The target is a DUF3887 domain-containing protein from Shimia, and the sequence shown may represent just one domain of it. The site lies mostly on helices, with contributions from adjoining loops and strands.

Target sequence: MKKFTAYAALLAICTASVTQAQTNQRTQFNQGLAMFNELVMQHELGEAIDLIQIDKAYGEKDIEALNDVLRKTVPDDFVGSSTVQSAALKNGFRQELLAYWTEAGDYFYVYILMHRREDGFAVLNLQYGKDVQELLGLF

The starting binder is a 117-residue nanobody (VHH): QVQLQESGGGLVQPGGSLRLSCAASGFTFSIKEMRWYRQAPGEEREFVAFITTKRGITNYADSVKGRFTISRDNGKNTLYLQMNSLKPEDTAVYFCVAGLSGFGVSWGQGTQVTVSS

The predicted pose of the binder on its target:
């Protein structure tokens, strides 16, 4: 006759956990993107790319090579960043085009194609460079 | 399966220090970026700090810069947060967070930090 109380308490705990997790997933994506942007703004392109890839770890030499590409391409300090375009595709696929610029008006862009998985996003394609028209063409 | 267990929380007076630890298992710790978040009562979870895997690049919320230090020991699969010069506004549940696929993360259960006289 008293089993009803124990069952109700368990349900309340599970419900609260699920609601909190759903809210935090949206926050996680936005904050992960902010971390990526912060690394690129520090000329840490290699660490930024390593941050988001699935099942592959870059070595220190690969990280340095990517950082050197960015330093040679845009040597001045970045002063801003923004999303140029964001597209939610069908079935959990999405695209992001990100821009970073210096005070002198020198621009750098990163394109990312992703697929939402239960535990995050799989990065399917990542491109970068100074030609925004080429990267917009990937949309 | 990713498991994150925070410890080291407690009650501390303003101006005091605490060191939080997060024991990690169920993944290759050395290849994952790690983070700390916190949540004060009635508020949303707030970013505190992150540390990357290879170059150990760190970043901090403005509210904790100069007072908190994130670090990791890959040999012990452990993440740390050294908290100095604690203020009442640092009172929160602190969460260890592991980076997963892309922008995905896994959360620990949290440890309570209370700063009051």
């Amino acid at each position: 006759m008293k089993k009803f109380t124990a069952y109700a308490a368990l349900l309340a705990i599970c419900t609260a956990s699920v609601t909190q997790a759903q809210t935090n997933q949206r926050t996680q994506f936005n904050q992960g993107l902010a971390m990526f942007n912060e690394l690129v703004m520090q000329h840490e392109l290699g660490e930024a790319i390593d941050l988001i890839q699935i099942d592959k770890a870059y070595g220190e030499k690969d990280i340095e090579a990517l950082n050197d590409v960015l330093r040679k391409t845009v040597p001045d300090d970045f002063v801003g960043s923004s999303t140029v375009q964001s597209a939610a595709l069908k079935n959990g696929f999405r695209q992001e085009l990100l821009a970073y610029w210096t005070e002198a008006g020198d621009y750098f862009y990163v394109y990312i194609l992703m697929h939402r998985r239960e535990d995050g996003f799989a990065v399917l394609n990542l491109q970068y460079g100074k030609d925004v028209q080429e990267l917009l063409g990937l949309f | 399966q990713v498991q994150l267990q925070e410890s080291g929380g407690g009650l501390v007076q303003p101006g005091g220090s605490l060191r939080l630890s997060c024991a990690a298992s169920g993944f290759t710790f050395s290849i994952k970026e790690m983070r700390w978040y916190r949540q004060a009562p009635g508020e949303e979870r707030e970013f505190v700090a992150f540390i990357t895997t290879k170059r150990g690049i760190t970043n901090y919320a403005d509210s904790v810069k100069g007072r908190f230090t994130i670090s990791r020991d890959n040999g012990k699969n452990t993440l740390y947060l050294q908290m100095n010069s604690l203020k009442p506004e640092d009172t929160a549940v602190y969460f260890c967070v592991a980076g997963l696929s892309g922008f995905g993360v896994s959360w620990g259960q949290g440890t309570q930090v209370t700063v009051s006289s």

All complexes described here are computer models, and every binding outcome is a prediction drawn from them, not a measurement. Residues are numbered sequentially along each chain, not by an antibody scheme. Each round makes replacements in the binder and compares the result with the reference, the best design up to that point.

Round 1 tests K54N in CDR2. The original lysine forms a salt bridge with target D50, hydrogen-bonds to the backbone of target Y58 and rests against target I63. Predicted binding is reduced, and the variant cannot be placed reliably on the target. Asparagine is shorter and uncharged, so it may give up these contacts without compensation in this design.

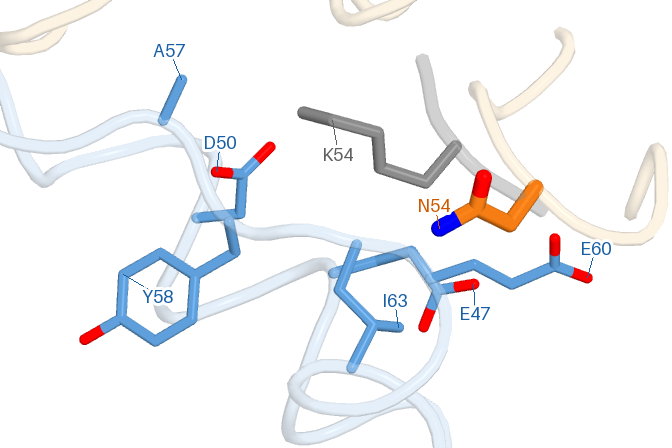
K54N near target D50, Y58 and I63, with the old side chain in gray, the new one in orange and target residues in blue. In every panel, a dashed line is a polar contact in that particular model; the text follows the consensus of the predictions, so the two can differ.

Round 2 combines G102I and F103Q in CDR3. The backbone of G102 hydrogen-bonds to the backbones of target I52 and F121, while F103 sits among target F29, G32, L33, I52 and M114. The pair reduces predicted binding and leaves no dependable model of the complex. A branched side chain could crowd the backbone pairing, and polar glutamine is a poor match for a hydrophobic pocket, but the effects cannot be separated.

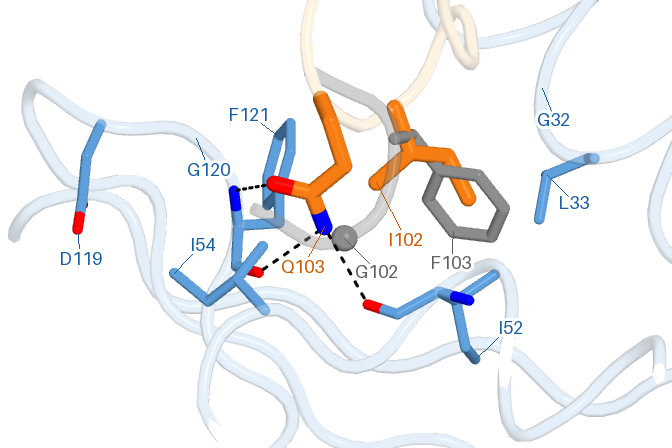
G102I and F103Q beside target L33, I52 and F121.

Round 3 introduces R55S and I57L in CDR2. R55 makes salt bridges with target E44 and E64, a backbone hydrogen bond to target E47 and a contact with target I63, though it also lies near the like-charged target R71. I57 leans on target L39 and E44. Predicted binding is reduced, with the binder's placement uncertain. Losing the arginine's charge seems a likelier cause than the conservative change to leucine, although this round alone cannot decide.

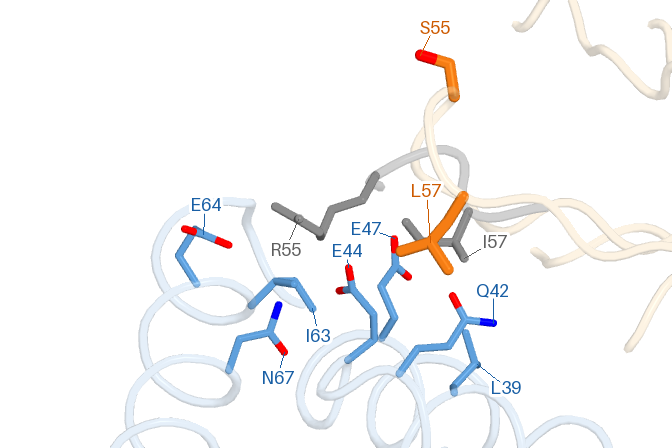
R55S and I57L, overlaid on the earlier pose, near target L39, E44, E47 and E64.

Round 4 takes R55S by itself, removing the same links to target E44 and E64. Predicted binding is again reduced, and no convincing complex emerges. The serine is therefore enough to cause a loss, probably because it offers neither the reach nor the charge to engage these glutamates.

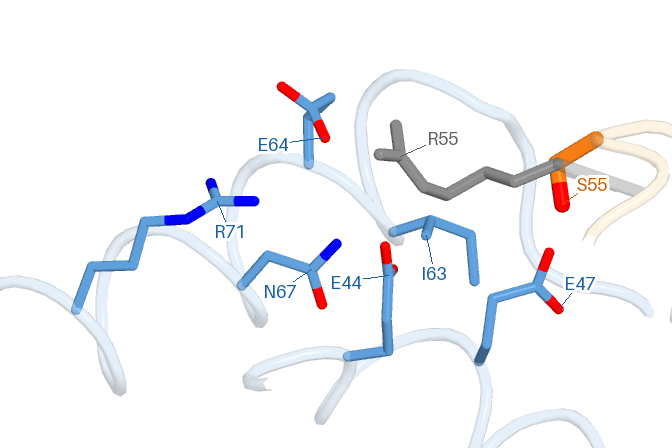
R55S, overlaid on the earlier pose, near target E44, E47 and E64.

Round 5 makes K54D, replacing the lysine that pairs with target D50. The result is reduced predicted binding, without a trustworthy pose. Aspartate would put a negative charge near target E47, D50 and E60, and repulsion may add to the loss of the lysine's contacts.

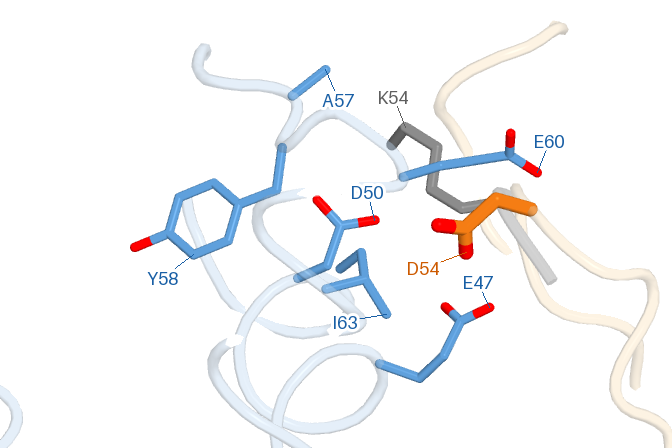
K54D, overlaid on the earlier pose, near target E47, D50 and E60.

Round 6 pairs K54N with S101G in CDR3. K54 contacts target D50, Y58 and I63 as before, and S101 lies against target I54. Predicted binding is improved, and this variant becomes the reference. N54 makes a backbone hydrogen bond to target E47 and stays against target I63, while G101 only grazes target L51 through I54 and F121. Since K54N alone is unfavorable, the glycine makes the difference in this background, perhaps by letting CDR3 settle more easily against the target. The lysine's salt bridge is evidently dispensable in this combination.

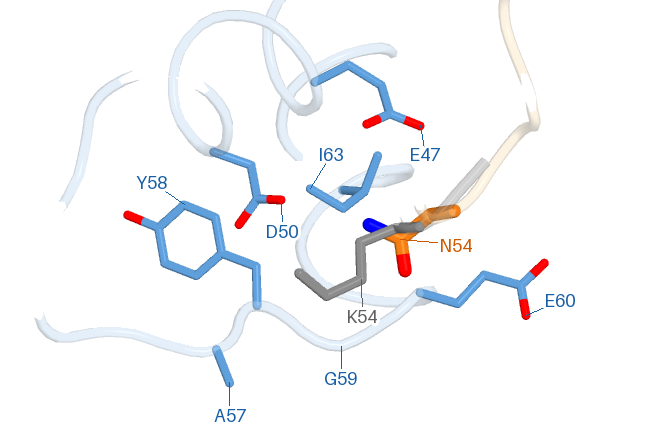
K54N near target E47, D50 and I63.

Round 7 applies R55S to the new reference, where the arginine still bridges to target E44 and E64 and makes its backbone hydrogen bond to target E47. Predicted binding is greatly reduced, and the modelled orientation is unreliable. The repeated loss suggests that this charge pairing anchors CDR2 whether the neighboring binder residue is lysine or asparagine.

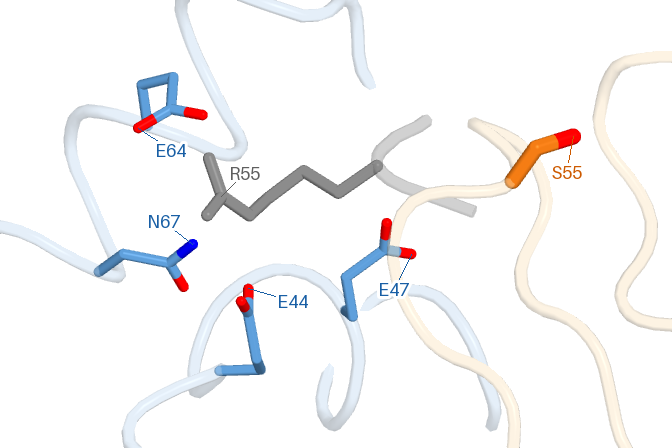
R55S, overlaid on the earlier pose, beside target E44, E47, E64 and N67.

Round 8 tests G102W, at the glycine that pairs with the backbones of target I52 and F121. A large reduction in predicted binding follows, and the variant finds no well-defined position. The close approach of the chains probably leaves too little room for an indole ring.

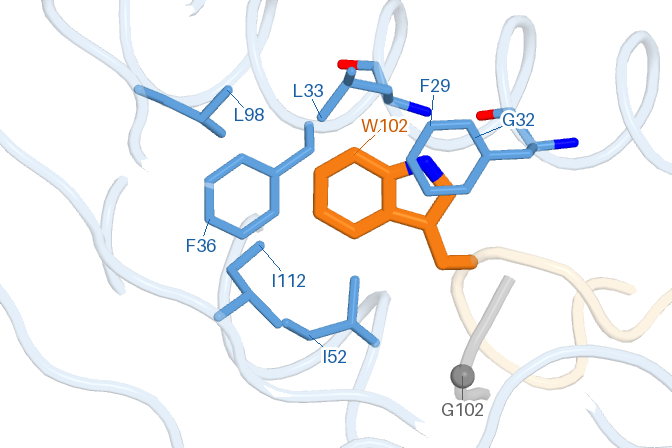
G102W, overlaid on the earlier pose, among target F29, L33, F36 and I52.

Round 9 combines R35K in CDR1 with F103L. R35 rests on target M35. F103 fills the pocket formed by target F29, G32, L33, I52, M114 and F121, and makes a backbone hydrogen bond to target Q28. Although both replacements are conservative, predicted binding is sharply reduced and the complex is poorly determined. Leucine may underfill a pocket suited to an aromatic ring, but the lysine could also be responsible.

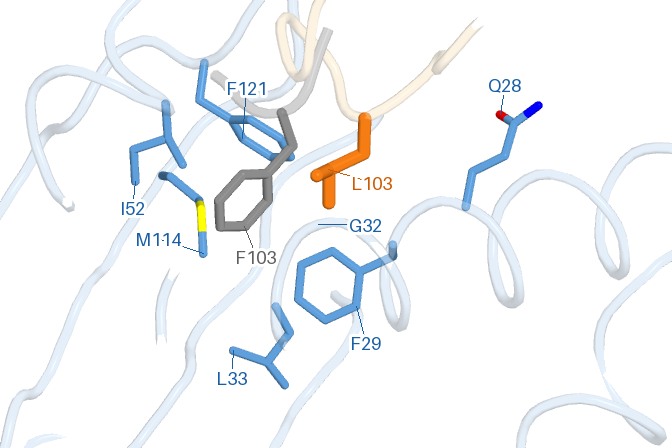
F103L among target F29, L33, I52, M114 and F121.

Round 10 makes N54S and I57V. N54 contacts target E47 and I63, and I57 contacts target L39 and E44. Predicted binding is essentially unchanged, so the reference is retained. The binder sits somewhat differently, with S54 just brushing target E60 and V57 still against target E44. Smaller neutral side chains appear to be tolerated here, at least together.

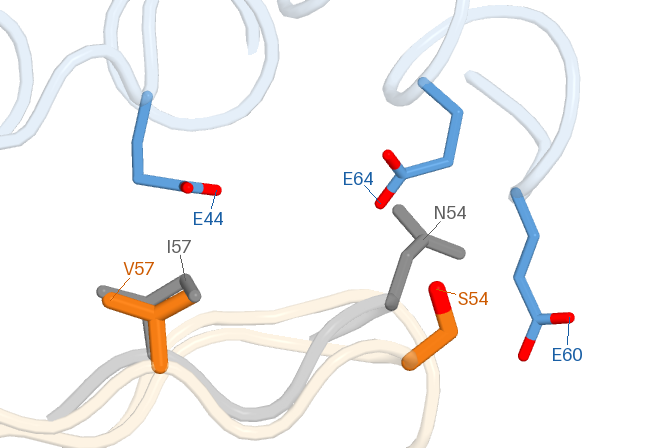
N54S and I57V near target E44, E60 and E64, with the old binder overlaid on the new pose.

Round 11 tries I57K, replacing the isoleucine that lies against target L39 and E44. This improves predicted binding, and the lysine is carried forward. K57 forms salt bridges with target E44 and E64, despite the nearby target R71. As the binder repositions, its R35 gains a salt bridge with target E38 and its R55 one with target E60. Binder Y37 and F50 lose contact with target Q31 and M35, respectively, and binder T52 loses its hydrogen bond to target E47. Better charge matching with the acidic patch plausibly outweighs these losses.

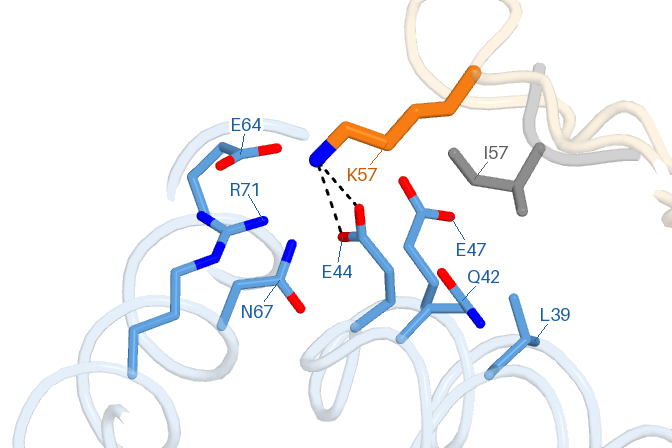
I57K near target E44, E64 and R71.

Round 12 makes F29S in the binder's CDR1, where the phenylalanine has no consistent contact with the target. Predicted binding is greatly improved, making this the reference. The serine has no stable contact either, but nearby binder K32 gives up a hydrogen bond to the backbone of target I54. It now forms a salt bridge with target D50, hydrogen-bonds to that residue's backbone and lies against target L51. Binder K57 loses some packing against target E44. The benefit is probably indirect, with removal of the bulky ring letting CDR1 present K32 more favorably.

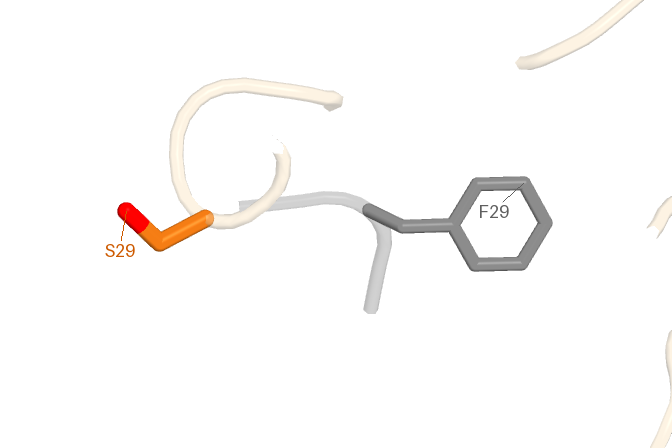
F29S, with the old binder overlaid on the new pose and no target residue close enough to be drawn.

Round 13 tests S30R at the next CDR1 position, which also lacks a lasting target contact. Predicted binding stays about the same, and the replacement is not kept. R30 reaches target D119 and hydrogen-bonds to its backbone. Such a peripheral contact may barely repay the cost of ordering a long, flexible side chain.

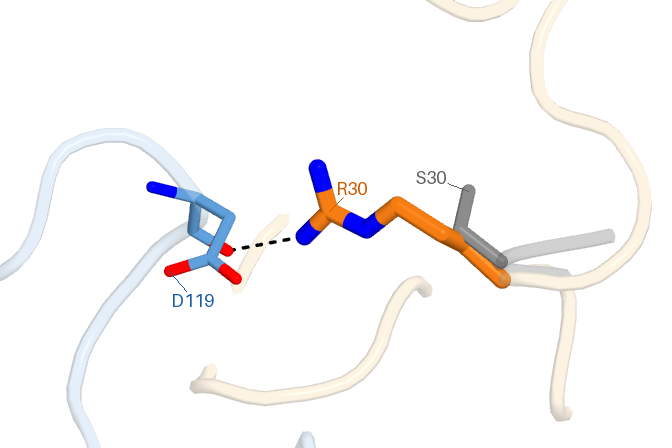
S30R beside target D119.

Round 14 combines E33M in CDR1 with G102L. E33 only skims target M35, L39 and L51, and G102 pairs with the backbones of target I52 and F121. Predicted binding is greatly reduced. Yet M33 sits more closely against the same residues, and L102 keeps the backbone hydrogen bonds while contacting target I54, G120 and F121. The one contact lost is a hydrogen bond from binder K32 to the backbone of target K56, so the contacts do not readily explain a drop this large. Strain at the former glycine is possible, but neither replacement is isolated.

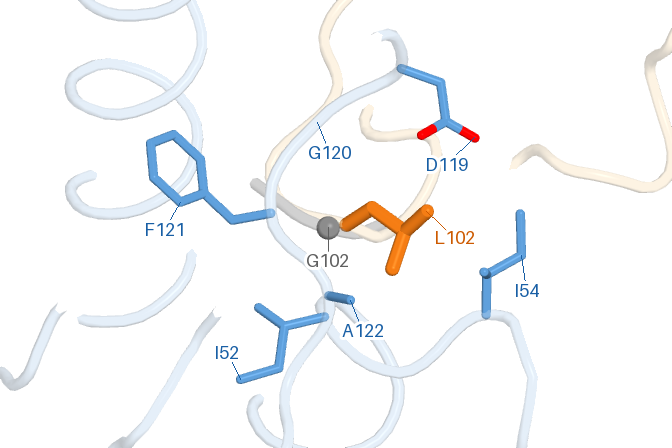
G102L near target I52, I54, G120 and F121.

Round 15 introduces T52S and N59F in CDR2. T52 makes only marginal contact with target E47, and N59 hydrogen-bonds to target Q42. Predicted binding is improved, and both replacements enter the reference. S52 hydrogen-bonds to target E47, while F59 covers target M35, E38 and L39. Binder F47 and F50 also close onto target M35, and binder Y37 returns to target Q31. In exchange, binder R35 loses its salt bridge with target E38 and its hydrogen bond to the backbone of target M35, and binder K32 loses one to the backbone of target Q53. The aromatic cluster and the serine's hydrogen bond could each contribute to the gain.

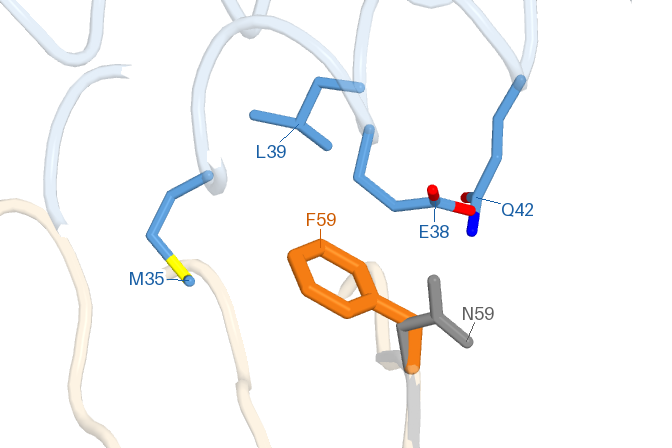
N59F near target M35, E38, L39 and Q42, with the old binder overlaid on the new pose.

Round 16 pairs E33R with V105L in CDR3. E33 lies against target L51, and V105 against target Q28. The variant shows greatly reduced predicted binding and no credible docked arrangement. Arginine would bring bulk and positive charge between binder K32 and R35, facing a largely nonpolar surface, though the larger leucine may also interfere.

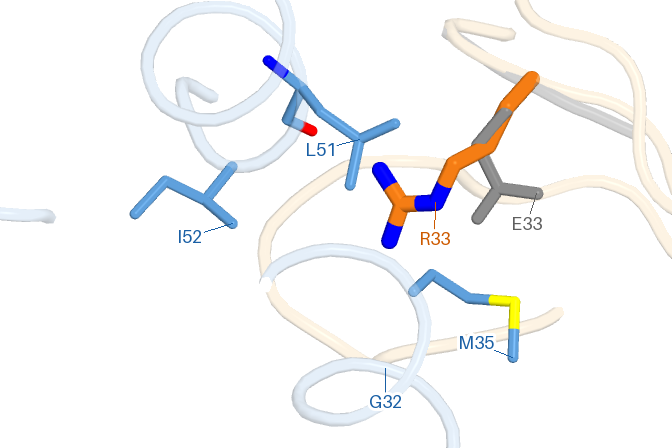
E33R, overlaid on the earlier pose, near target G32, M35, L51 and I52.

Round 17 tests S52D, replacing the serine that hydrogen-bonds to target E47. Predicted binding is reduced, so the serine stays. D52 puts a negative charge beside that glutamate, and the binder moves. Its K32, E33 and R35 gain contacts with target Q53 or M35, but its Y37, F47 and F50 lose theirs with target Q31 or M35. Repulsion likely displaces the binder enough to disturb the aromatic packing.

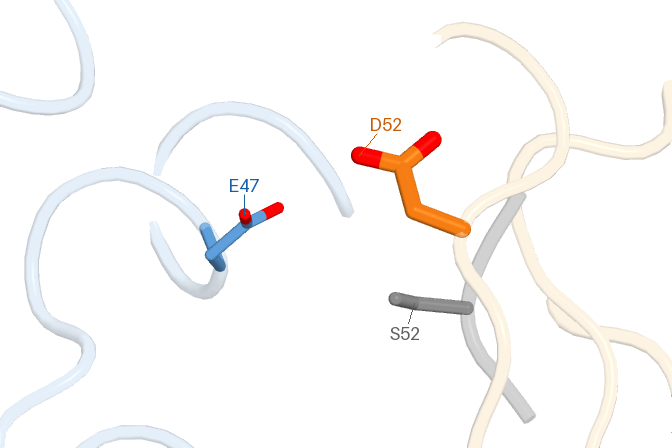
S52D beside target E47.

The best design overall is the reference from round 15, carrying F29S, T52S, K54N, I57K, N59F and S101G. Its predicted binding is greatly improved over the start, and its interface is modelled with confidence.

Final sequence: QVQLQESGGGLVQPGGSLRLSCAASGFTSSIKEMRWYRQAPGEEREFVAFISTNRGKTFYADSVKGRFTISRDNGKNTLYLQMNSLKPEDTAVYFCVAGLGGFGVSWGQGTQVTVSS

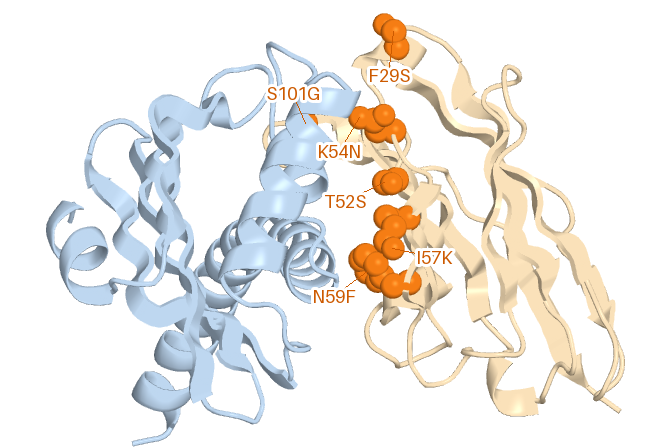
The final complex, with the target in pale blue, the binder in pale orange and side chains that differ from the start as orange spheres.

Against this target, the predictions favor long, positive side chains facing the acidic residues: binder R55 at target E44 and E64, binder K57 at target E44, and binder K32 at target D50. They also favor a small hydrogen-bond donor at binder position 52, opposite target E47, and aromatic rings at binder positions 47, 50 and 59 around target M35. In CDR3, the preferred arrangement has glycines at 101 and 102, the latter pairing with the backbones of target I52 and F121, followed by F103 in the hydrophobic pocket. Serine is preferred to phenylalanine at binder position 29, apparently for its effect on the loop.

The predictions disfavor aspartate at binder positions 52 and 54, and serine in place of R55. Every variant that enlarges G102 or replaces binder E33 or F103 also has reduced predicted binding, although only G102W is tested alone. Extra contacts do not by themselves improve the prediction, so the favored changes are those that complement the acidic patch and cover the exposed methionine while preserving the close fit of CDR3.